# Side-chain replacements in an antibody Fv against otaY

The target is the probable cyclase otaY of *Aspergillus carbonarius*.

Target sequence: MTTPTPTTLKHHATTILTTLVNDRQTAAIEHLLHPTITLKHNDLPAMSKSELIAFWPEVLAQSPHFRVQIRDVIAEGNKVWVYSRVEGRLGEGVMDDFHMMVFDEEGLVVRSTGVQRVVEGEM

Starting Fv, with VH and VL each numbered sequentially: VH: EVQLVQSGAEVKKPGESLKISCKGSGYTDDFKFVGWVRQMPGKGLEWMGIIFPDDSTTRYSPSFQGQVTISADKSITTAYLQWSSLKASDTAMYYCARILGAVNPDSHYWGQGTLVTVSS VL: DIVMTQTPLSSPVTLGQPASISCRSSQSYSDFLSVISLSWLQQRPGQPPRLLIYKISDRASGVPDRFSGSGAGTDFTLKISRVEAEDVGVYYCMQRYNTPVTFGGGTKVEIK

Predicted structure:
């Protein structure tokens, strides 16, 4: 049984974010998401895979200029932390965004937890 | 054209079970989700919960968690709202709805409503 | 929990005169994953609700331009510039964070 390398897991994590935001789709990364994934961000209730896929078109419609720039990525074991700069999310300026993703032994995300901070005047 | 057609009015006694239905037709994106809304006589709208039939993910409003069961049958594009033991306070109009239209109006539809009357 | 506070509860209006309905949310902010939206619904007597305004100010298809929505942050307003007989009914604001939906208490618009 071969566990994915830290480099592979970092690639999966950043690809998920850039595909969702910059490429504005879910299709190309759905296979990287475990069917039982939980996606939590800030203090809001966790989302399922089905909820993400159903609502992502609405997020994109709200935010036609939504962009993410990966700033740094660190992996330890089966966990990856992604620091990104986010812009164009509705009603917000530039944001610092952090996602921690937990992967299973096959390299699928089983849990994603994130937080954001609005960065007024930067950028 | 998308339509949500609900089952007919019900007159029941306290303690009886009930399952009402909401059948969708005309979907271009297939039966992705259905929500339920209660309106008590003379009162406002109350969110009950939602189901995503593809994986049966169900989310309930806290006031309704454990009080009702929301389910679906994808093969006939139908969602259900079910009580195991009705109370007189369940007397209300019940709507099914697709609410993505809050951001995208082309996805916002309501059923015609099902009146449930619970009396001894 | 988001609470939507809607005023007034009743708005009796002379035909052709304006009406204004206010809605205040207990909370509103953007999130990376969440859909956040403010809408207005109209419920005519004996009918299911229908969408009037979405995204704070955009009219749904078939909604006359006498209806307008405005607001930002937590404070939102629905205006009817000239009330007509067909506008009688109850109006609800609605806010959604993905699956949780919260309705205002409703405002009954009626002709006096």
């Amino acid at each position: 049984m071969t566990t994915p390398t830290p480099t592979t897991l970092k690639h999966h994590a950043t690809t998920i974010l850039t595909t969702l935001v910059n490429d504005r789709q879910t299709a190309a990364i759905e296979h990287l998401l475990h069917p039982t994934i939980t996606l939590k961000h800030n203090d809001l209730p966790a989302m399922s895979k089905s909820e993400l896929i159903a609502f992502w078109p609405e997020v994109l419609a709200q935010s036609p200029h939504f962009r993410v720039q990966i700033r740094d990525v660190i992996a330890e074991g089966n966990k990856v932390w992604v620091y990104s700069r986010v812009e164009g999310r509705l009603g917000e300026g530039v944001m610092d965004d952090f996602h921690m993703m937990v992967f299973d032994e096959e390299g699928l995300v089983v849990r994603s937890t994130g937080v954001q901070r609005v960065v007024e005047g930067e950028m | 054209e998308v339509q949500l057609v609900q089952s007919g009015a019900e007159v029941k006694k306290p303690g009886e079970s009930l399952k009402i239905s909401c059948k969708g037709s005309g979907y271009t994106d297939d039966f992705k989700f259905v929500g339920w809304v209660r309106q008590m006589p003379g009162k406002g709208l109350e969110w009950m919960g939602i189901i995503f039939p593809d994986d049966s993910t169900t989310r309930y409003s806290p006031s309704f968690q454990g009080q009702v069961t929301i389910s679906a049958d994808k093969s006939i594009t139908t969602a259900y709202l079910q009580w195991s033991s009705l109370k007189a306070s369940d007397t209300a109009m019940y709507y099914c709805a697709r609410i993505l239209g809050a951001v995208n109006p082309d996805s916002h539809y309501w059923g015609q409503g099902t009146l449930v009357t619970v009396s001894s | 929990d988001i609470v939507m506070t809607q005023t007034p509860l009743s708005s009796p209006v002379t035909l052709g005169q304006p009406a204004s309905i206010s809605c205040r949310s207990s909370q509103s902010y953007s999130d990376f994953l969440s859909v956040i939206s403010l809408s207005w619904l109209q419920q005519r007597p004996g009918q299911p609700p229908r969408l009037l305004i979405y995204k704070i100010s955009d009219r749904a298809s078939g909604v006359p331009d006498r209806f307008s929505g405005s607001g930002a942050g937590t404070d939102f307003t629905l205006k009817i510039s000239r009330v007509e007989a067909e506008d009688v009914g109850v109006y609800y604001c609605m806010q959604r964070y993905n699956t949780p939906v919260t309705f205002g208490g409703g405002t009954k618009v009626e002709i006096k």

All structures here, and the binding outcomes drawn from them, are computed rather than measured.

## Round 1: VH F52L and VL F32T

With VH F52L and VL F32T in place, the binder is predicted to fall far short of the starting design. Originally, VH F52 lies against target S50, E51, A54 and F55, while VL F32 fills a largely hydrophobic target pocket that includes L17, V21, W56 and F66. Losing both rings plausibly removes too much packing, but the variant cannot be placed reliably. The start remains the working design.

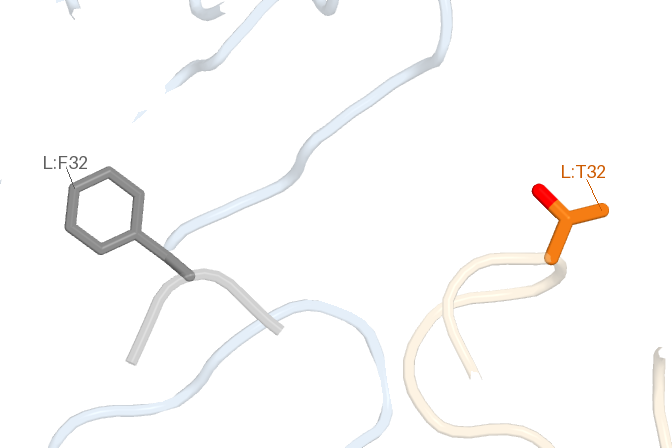
VL F32T, with the old binder overlaid on the new pose, the old side chain gray and the new orange; target residues, blue in other close-ups, are too distant to appear. Each close-up shows one of several predicted models, with close polar atoms joined by dashes; the text counts only contacts that most of the models share.

## Round 2: VH F52T and VL L33K

For VH F52T with VL L33K, the prediction is much weaker binding. VL L33 normally sits among target L39, H41 and M47, where lysine's charge would probably be costly to bury. Threonine at VH 52 offers less surface to the target helix. No dependable pose emerges to separate these effects, and both are dropped.

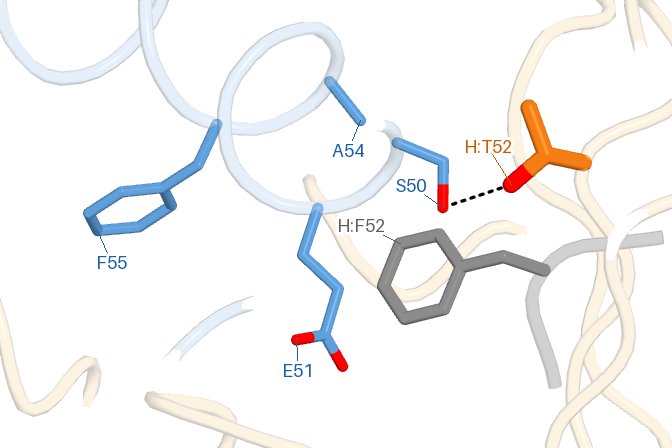
VH F52T beside target S50, E51, A54 and F55.

## Round 3: VL D31S and F32Y

With VL D31S and F32Y, predicted binding ranks alongside that of the working design. Serine keeps the hydrogen bond to target H41 but loses the one to N42. Tyrosine leaves target L17, V21 and W56, retains F66 and V86, and packs against R89 and M95. The new contacts may offset those lost; neither replacement is kept.

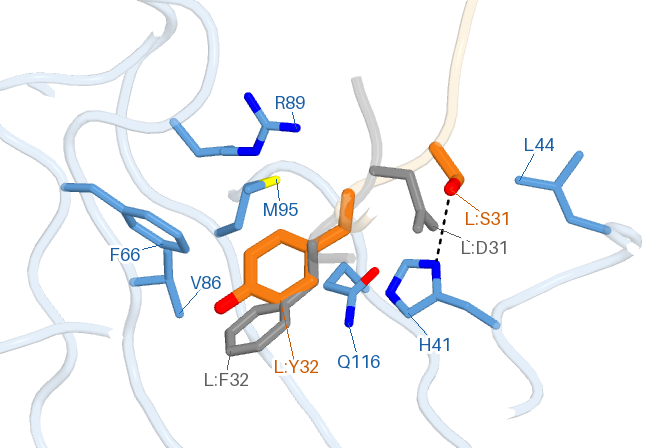
VL F32Y and D31S with target H41, L44, F66, V86, R89, M95 and Q116.

## Round 4: VH L100K and VL N98F

VH L100K with VL N98F is modelled as probably a worse binder. VH 100 trades nonpolar contact with target F55 for contact with E58. VL 98 keeps target M47 and F55 and adds V59, which may not repay the loss of the leucine. The working design stands.

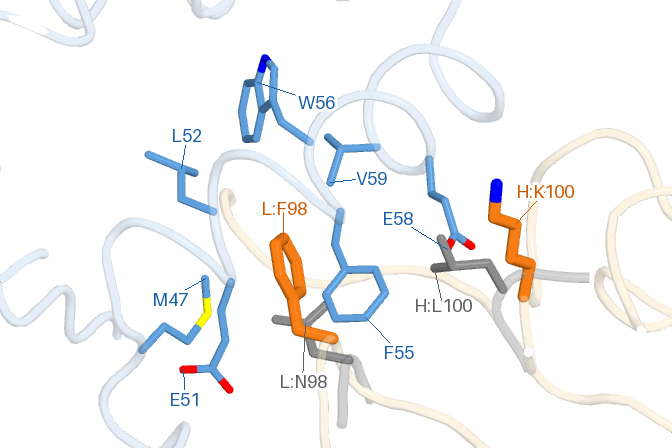
VL N98F and VH L100K near target M47, F55, E58 and V59.

## Round 5: VL Y29R and T99S

Compared with the working design, the VL Y29R and T99S variant is predicted to bind better. VL 29 only grazes target D43 before and after, and VL 99 stays at the margin of target F55. VH T57 gains contact with target E51. Arginine may suit its acidic neighbour, but the contacts do not clearly explain the gain. Both replacements are carried forward.

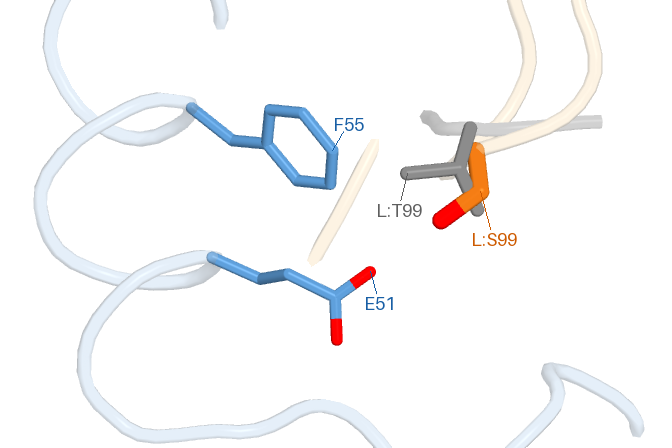
VL T99S beside target E51 and F55.

## Round 6: VH V103A and VL L33F

Following VH V103A and VL L33F, the complex shows slightly improved computed binding. VL F33 keeps leucine's contacts with target L39, H41 and M47 and extends to L52 and H99, suggesting room for a larger hydrophobe. Its neighbour VL F32 loses target V86 and a backbone hydrogen bond to Q116. VH 103 exchanges target E58, A61 and Q62 for P57. The pair enters the working design.

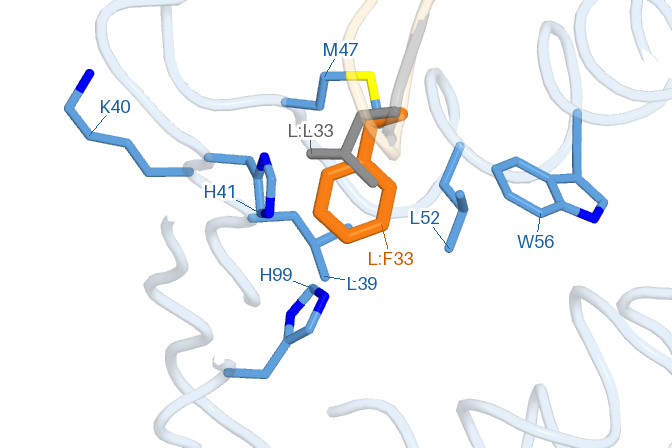
VL L33F among target L39, H41, M47, L52, W56 and H99.

## Round 7: VH A103V and VL Y97F

With VH A103V and VL Y97F in place, the binder is expected to match the working design. The restored valine touches target P57 as alanine does, and VL 97 rests on target L44 with or without its hydroxyl. Both positions seem tolerant of these small changes, and neither is adopted.

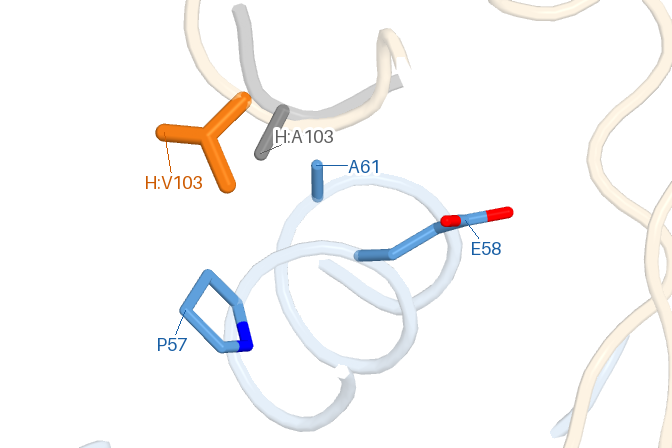
VH A103V beside target P57, E58 and A61.

## Round 8: VH G101L and VL S30N, S34N and Y97L

For VH G101L with VL S30N, S34N and Y97L, the prediction is essentially unchanged binding. VL N30 adds a hydrogen bond to the backbone of target L90, VL N34 and L97 both touch target L44, and VH 101 remains peripheral. VL D31, however, loses its hydrogen bonds to target H41 and N42, perhaps cancelling the gains. The set is not retained.

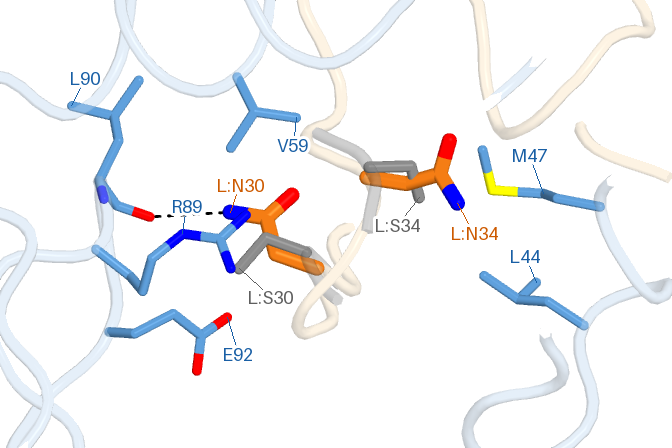
VL S30N and S34N with target L44, R89, L90 and E92.

## Round 9: VH A103S and VL S30P, D31S and R96E

With VH A103S and VL S30P, D31S and R96E, the binder ranks below the working design in predicted binding. VH S103 hydrogen-bonds to target E58 and Q62, but none of the new VL residues holds a lasting contact. The pose shifts, drawing VL F32 away from target L17, V21 and H41. Proline may distort the loop, and glutamate may be repelled by target E58. All four are discarded.

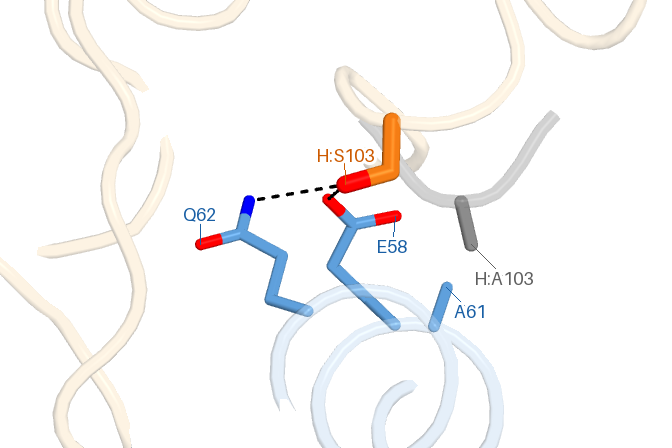
VH A103S near target E58, A61 and Q62, with the old binder overlaid on the new pose.

## Round 10: VL I36D and R96V

VL I36D with R96V is modelled as a roughly neutral change. Either side chain at VL 36 only brushes target Q62. Valine forfeits arginine's contact with target F55, while packing gained elsewhere, including VL F32 against target V86, may compensate. The working design is unchanged.

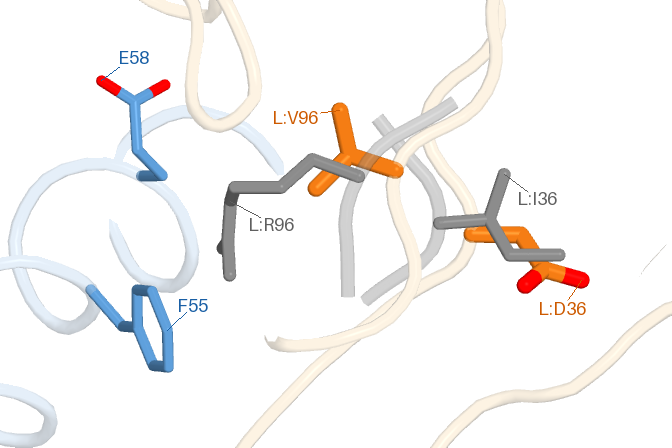
VL R96V and I36D with target F55 and E58.

## Round 11: VL D31E and S37T

Set against the working design, the VL D31E and S37T variant is predicted to bind worse. Glutamate preserves the hydrogen bonds to target H41 and N42, but threonine loses those that serine makes to target E58 and Q62. VL F33 also slips off target H41. Each replacement adds just one carbon, so the loop may fit tightly here. Neither is kept.

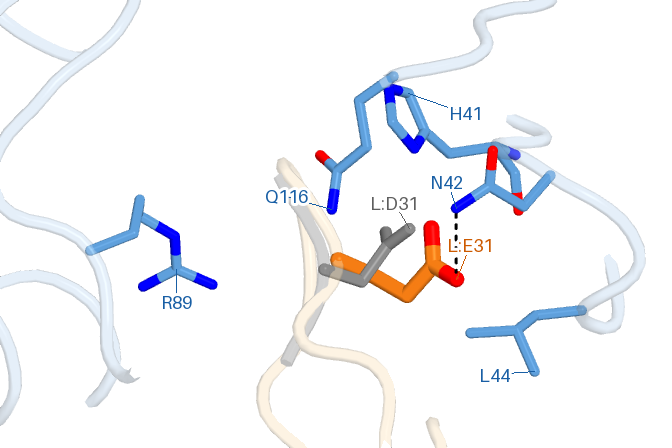
VL D31E among target H41, N42, L44, R89 and Q116.

## Round 12: VL F32S and F33M

Following VL F32S and F33M, computed binding is impaired. In an altered pose, serine touches only target M95, and methionine meets target H41, N42 and Q116 while leaving L39, M47 and L52. Giving up the hydrophobic contacts of both rings is a likely cause. The working design keeps its phenylalanines.

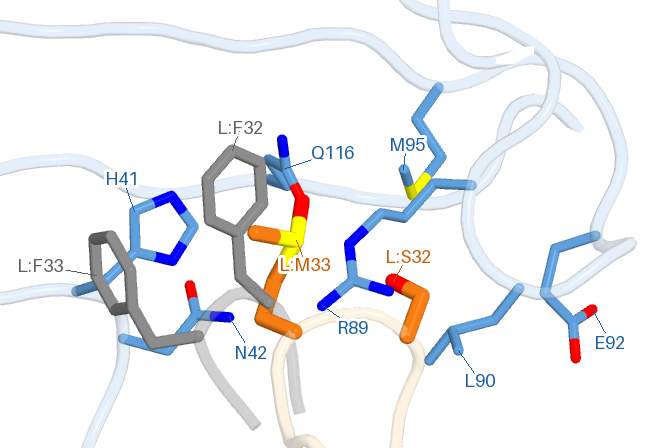
VL F32S and F33M near target H41, N42, M95 and Q116, with the old binder overlaid on the new pose.

## Round 13: VH G101N and VL F32N

With VH G101N and VL F32N in place, the binder appears to equal the working design in modelled binding. The pose changes: VL N32 lies outside the pocket, and VL D31 trades its hydrogen bonds to target H41 and N42 for a salt bridge to R89. VH N101 makes a backbone hydrogen bond to target E58. This alternative arrangement may make up for the missing ring, but it is not carried forward.

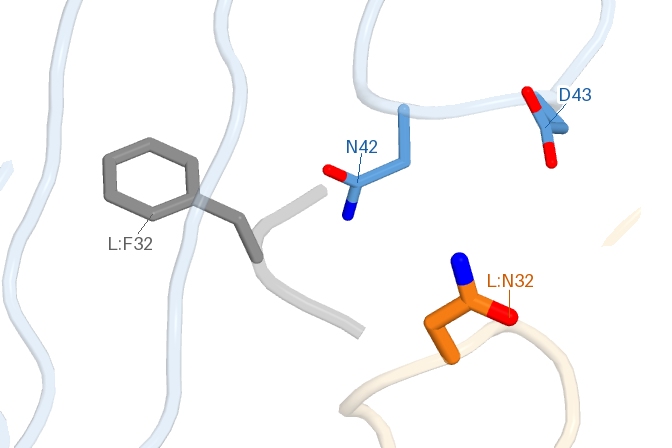
VL F32N near target N42 and D43, with the old binder overlaid on the new pose.

## Round 14: VH G101L and VL S30N, V35I and P100L

For VH G101L with VL S30N, V35I and P100L, the prediction is slightly better binding. Isoleucine keeps valine's contacts with target V59 and Q62 and also reaches E58 and L90, while VL I36 gains a backbone hydrogen bond to target Q62. The other new residues make little or no contact. Fuller packing at VL 35 is a plausible reason, though no variant isolates it. All four join the working design.

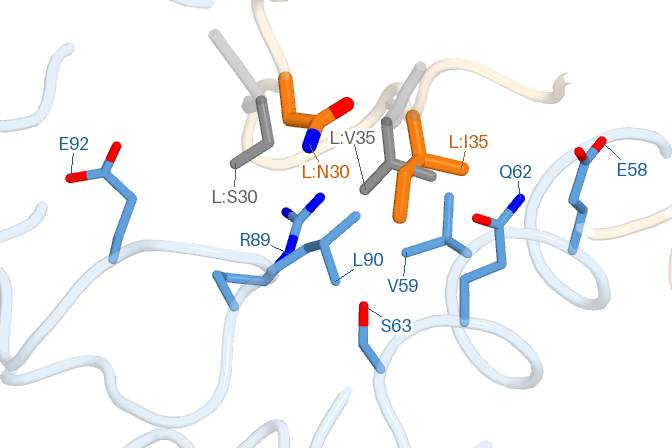
VL V35I and S30N with target E58, V59, Q62, R89 and L90.

## Round 15: VL R29H, N30H, R96Y and S99I

With VL R29H, N30H, R96Y and S99I, predicted binding ranks far below that of the working design. In that design, VL R29 and R96 now form salt bridges to target D43 and E58, and VL S99 hydrogen-bonds to target E51. The variant loses both bridges, although tyrosine hydrogen-bonds to target E58, and it sets isoleucine against the charged E51. Poorer pairing with these acids may outweigh the packing of VL H30 on target L90. The set is rejected.

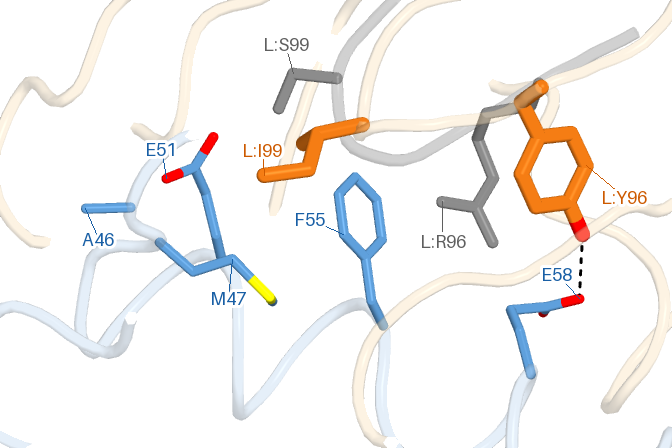
VL S99I and R96Y with target A46, M47, E51, F55 and E58.

## The resulting design

The best design comes from round 14 and is predicted to bind far better than the start, with moderate confidence in its modelled interface. It carries VH G101L and V103A with VL Y29R, S30N, L33F, V35I, T99S and P100L.

Final sequence: VH: EVQLVQSGAEVKKPGESLKISCKGSGYTDDFKFVGWVRQMPGKGLEWMGIIFPDDSTTRYSPSFQGQVTISADKSITTAYLQWSSLKASDTAMYYCARILLAANPDSHYWGQGTLVTVSS VL: DIVMTQTPLSSPVTLGQPASISCRSSQSRNDFFSIISLSWLQQRPGQPPRLLIYKISDRASGVPDRFSGSGAGTDFTLKISRVEAEDVGVYYCMQRYNSLVTFGGGTKVEIK

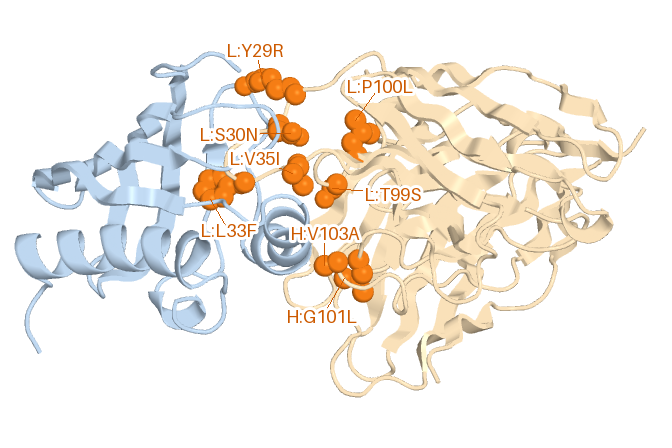
The final complex, with the target pale blue, the binder pale orange and side chains that differ from the start as orange spheres.

## What otaY wants from a binder

The predictions favor an interface centred on CDR-L1. Phenylalanine at VL 32 occupies the pocket around target L17, V21, W56 and F66, and another at VL 33 covers target L39, M47 and L52. Around them, the preferred arrangement has aspartate at VL 31 for target H41 and N42, a branched hydrophobe at VL 35 for target V59 and L90, and serine at VL 37 for target E58.

VH F52 and L100 supply nonpolar cover for target F55. The target acids D43, E51 and E58 pair with arginines at VL 29, VH 59 and VL 96, respectively, and VL S99 adds a hydroxyl for target E51. VL 97 accepts aromatic or aliphatic side chains.

The predictions caution against a charge at VL 33, removing two interface rings together, enlarging VL 31 and 37 together, or stripping several partners from the target's acids at once. These cautions rest on combined replacements: VL F32 and R96 can each be lost in some settings without a predicted penalty.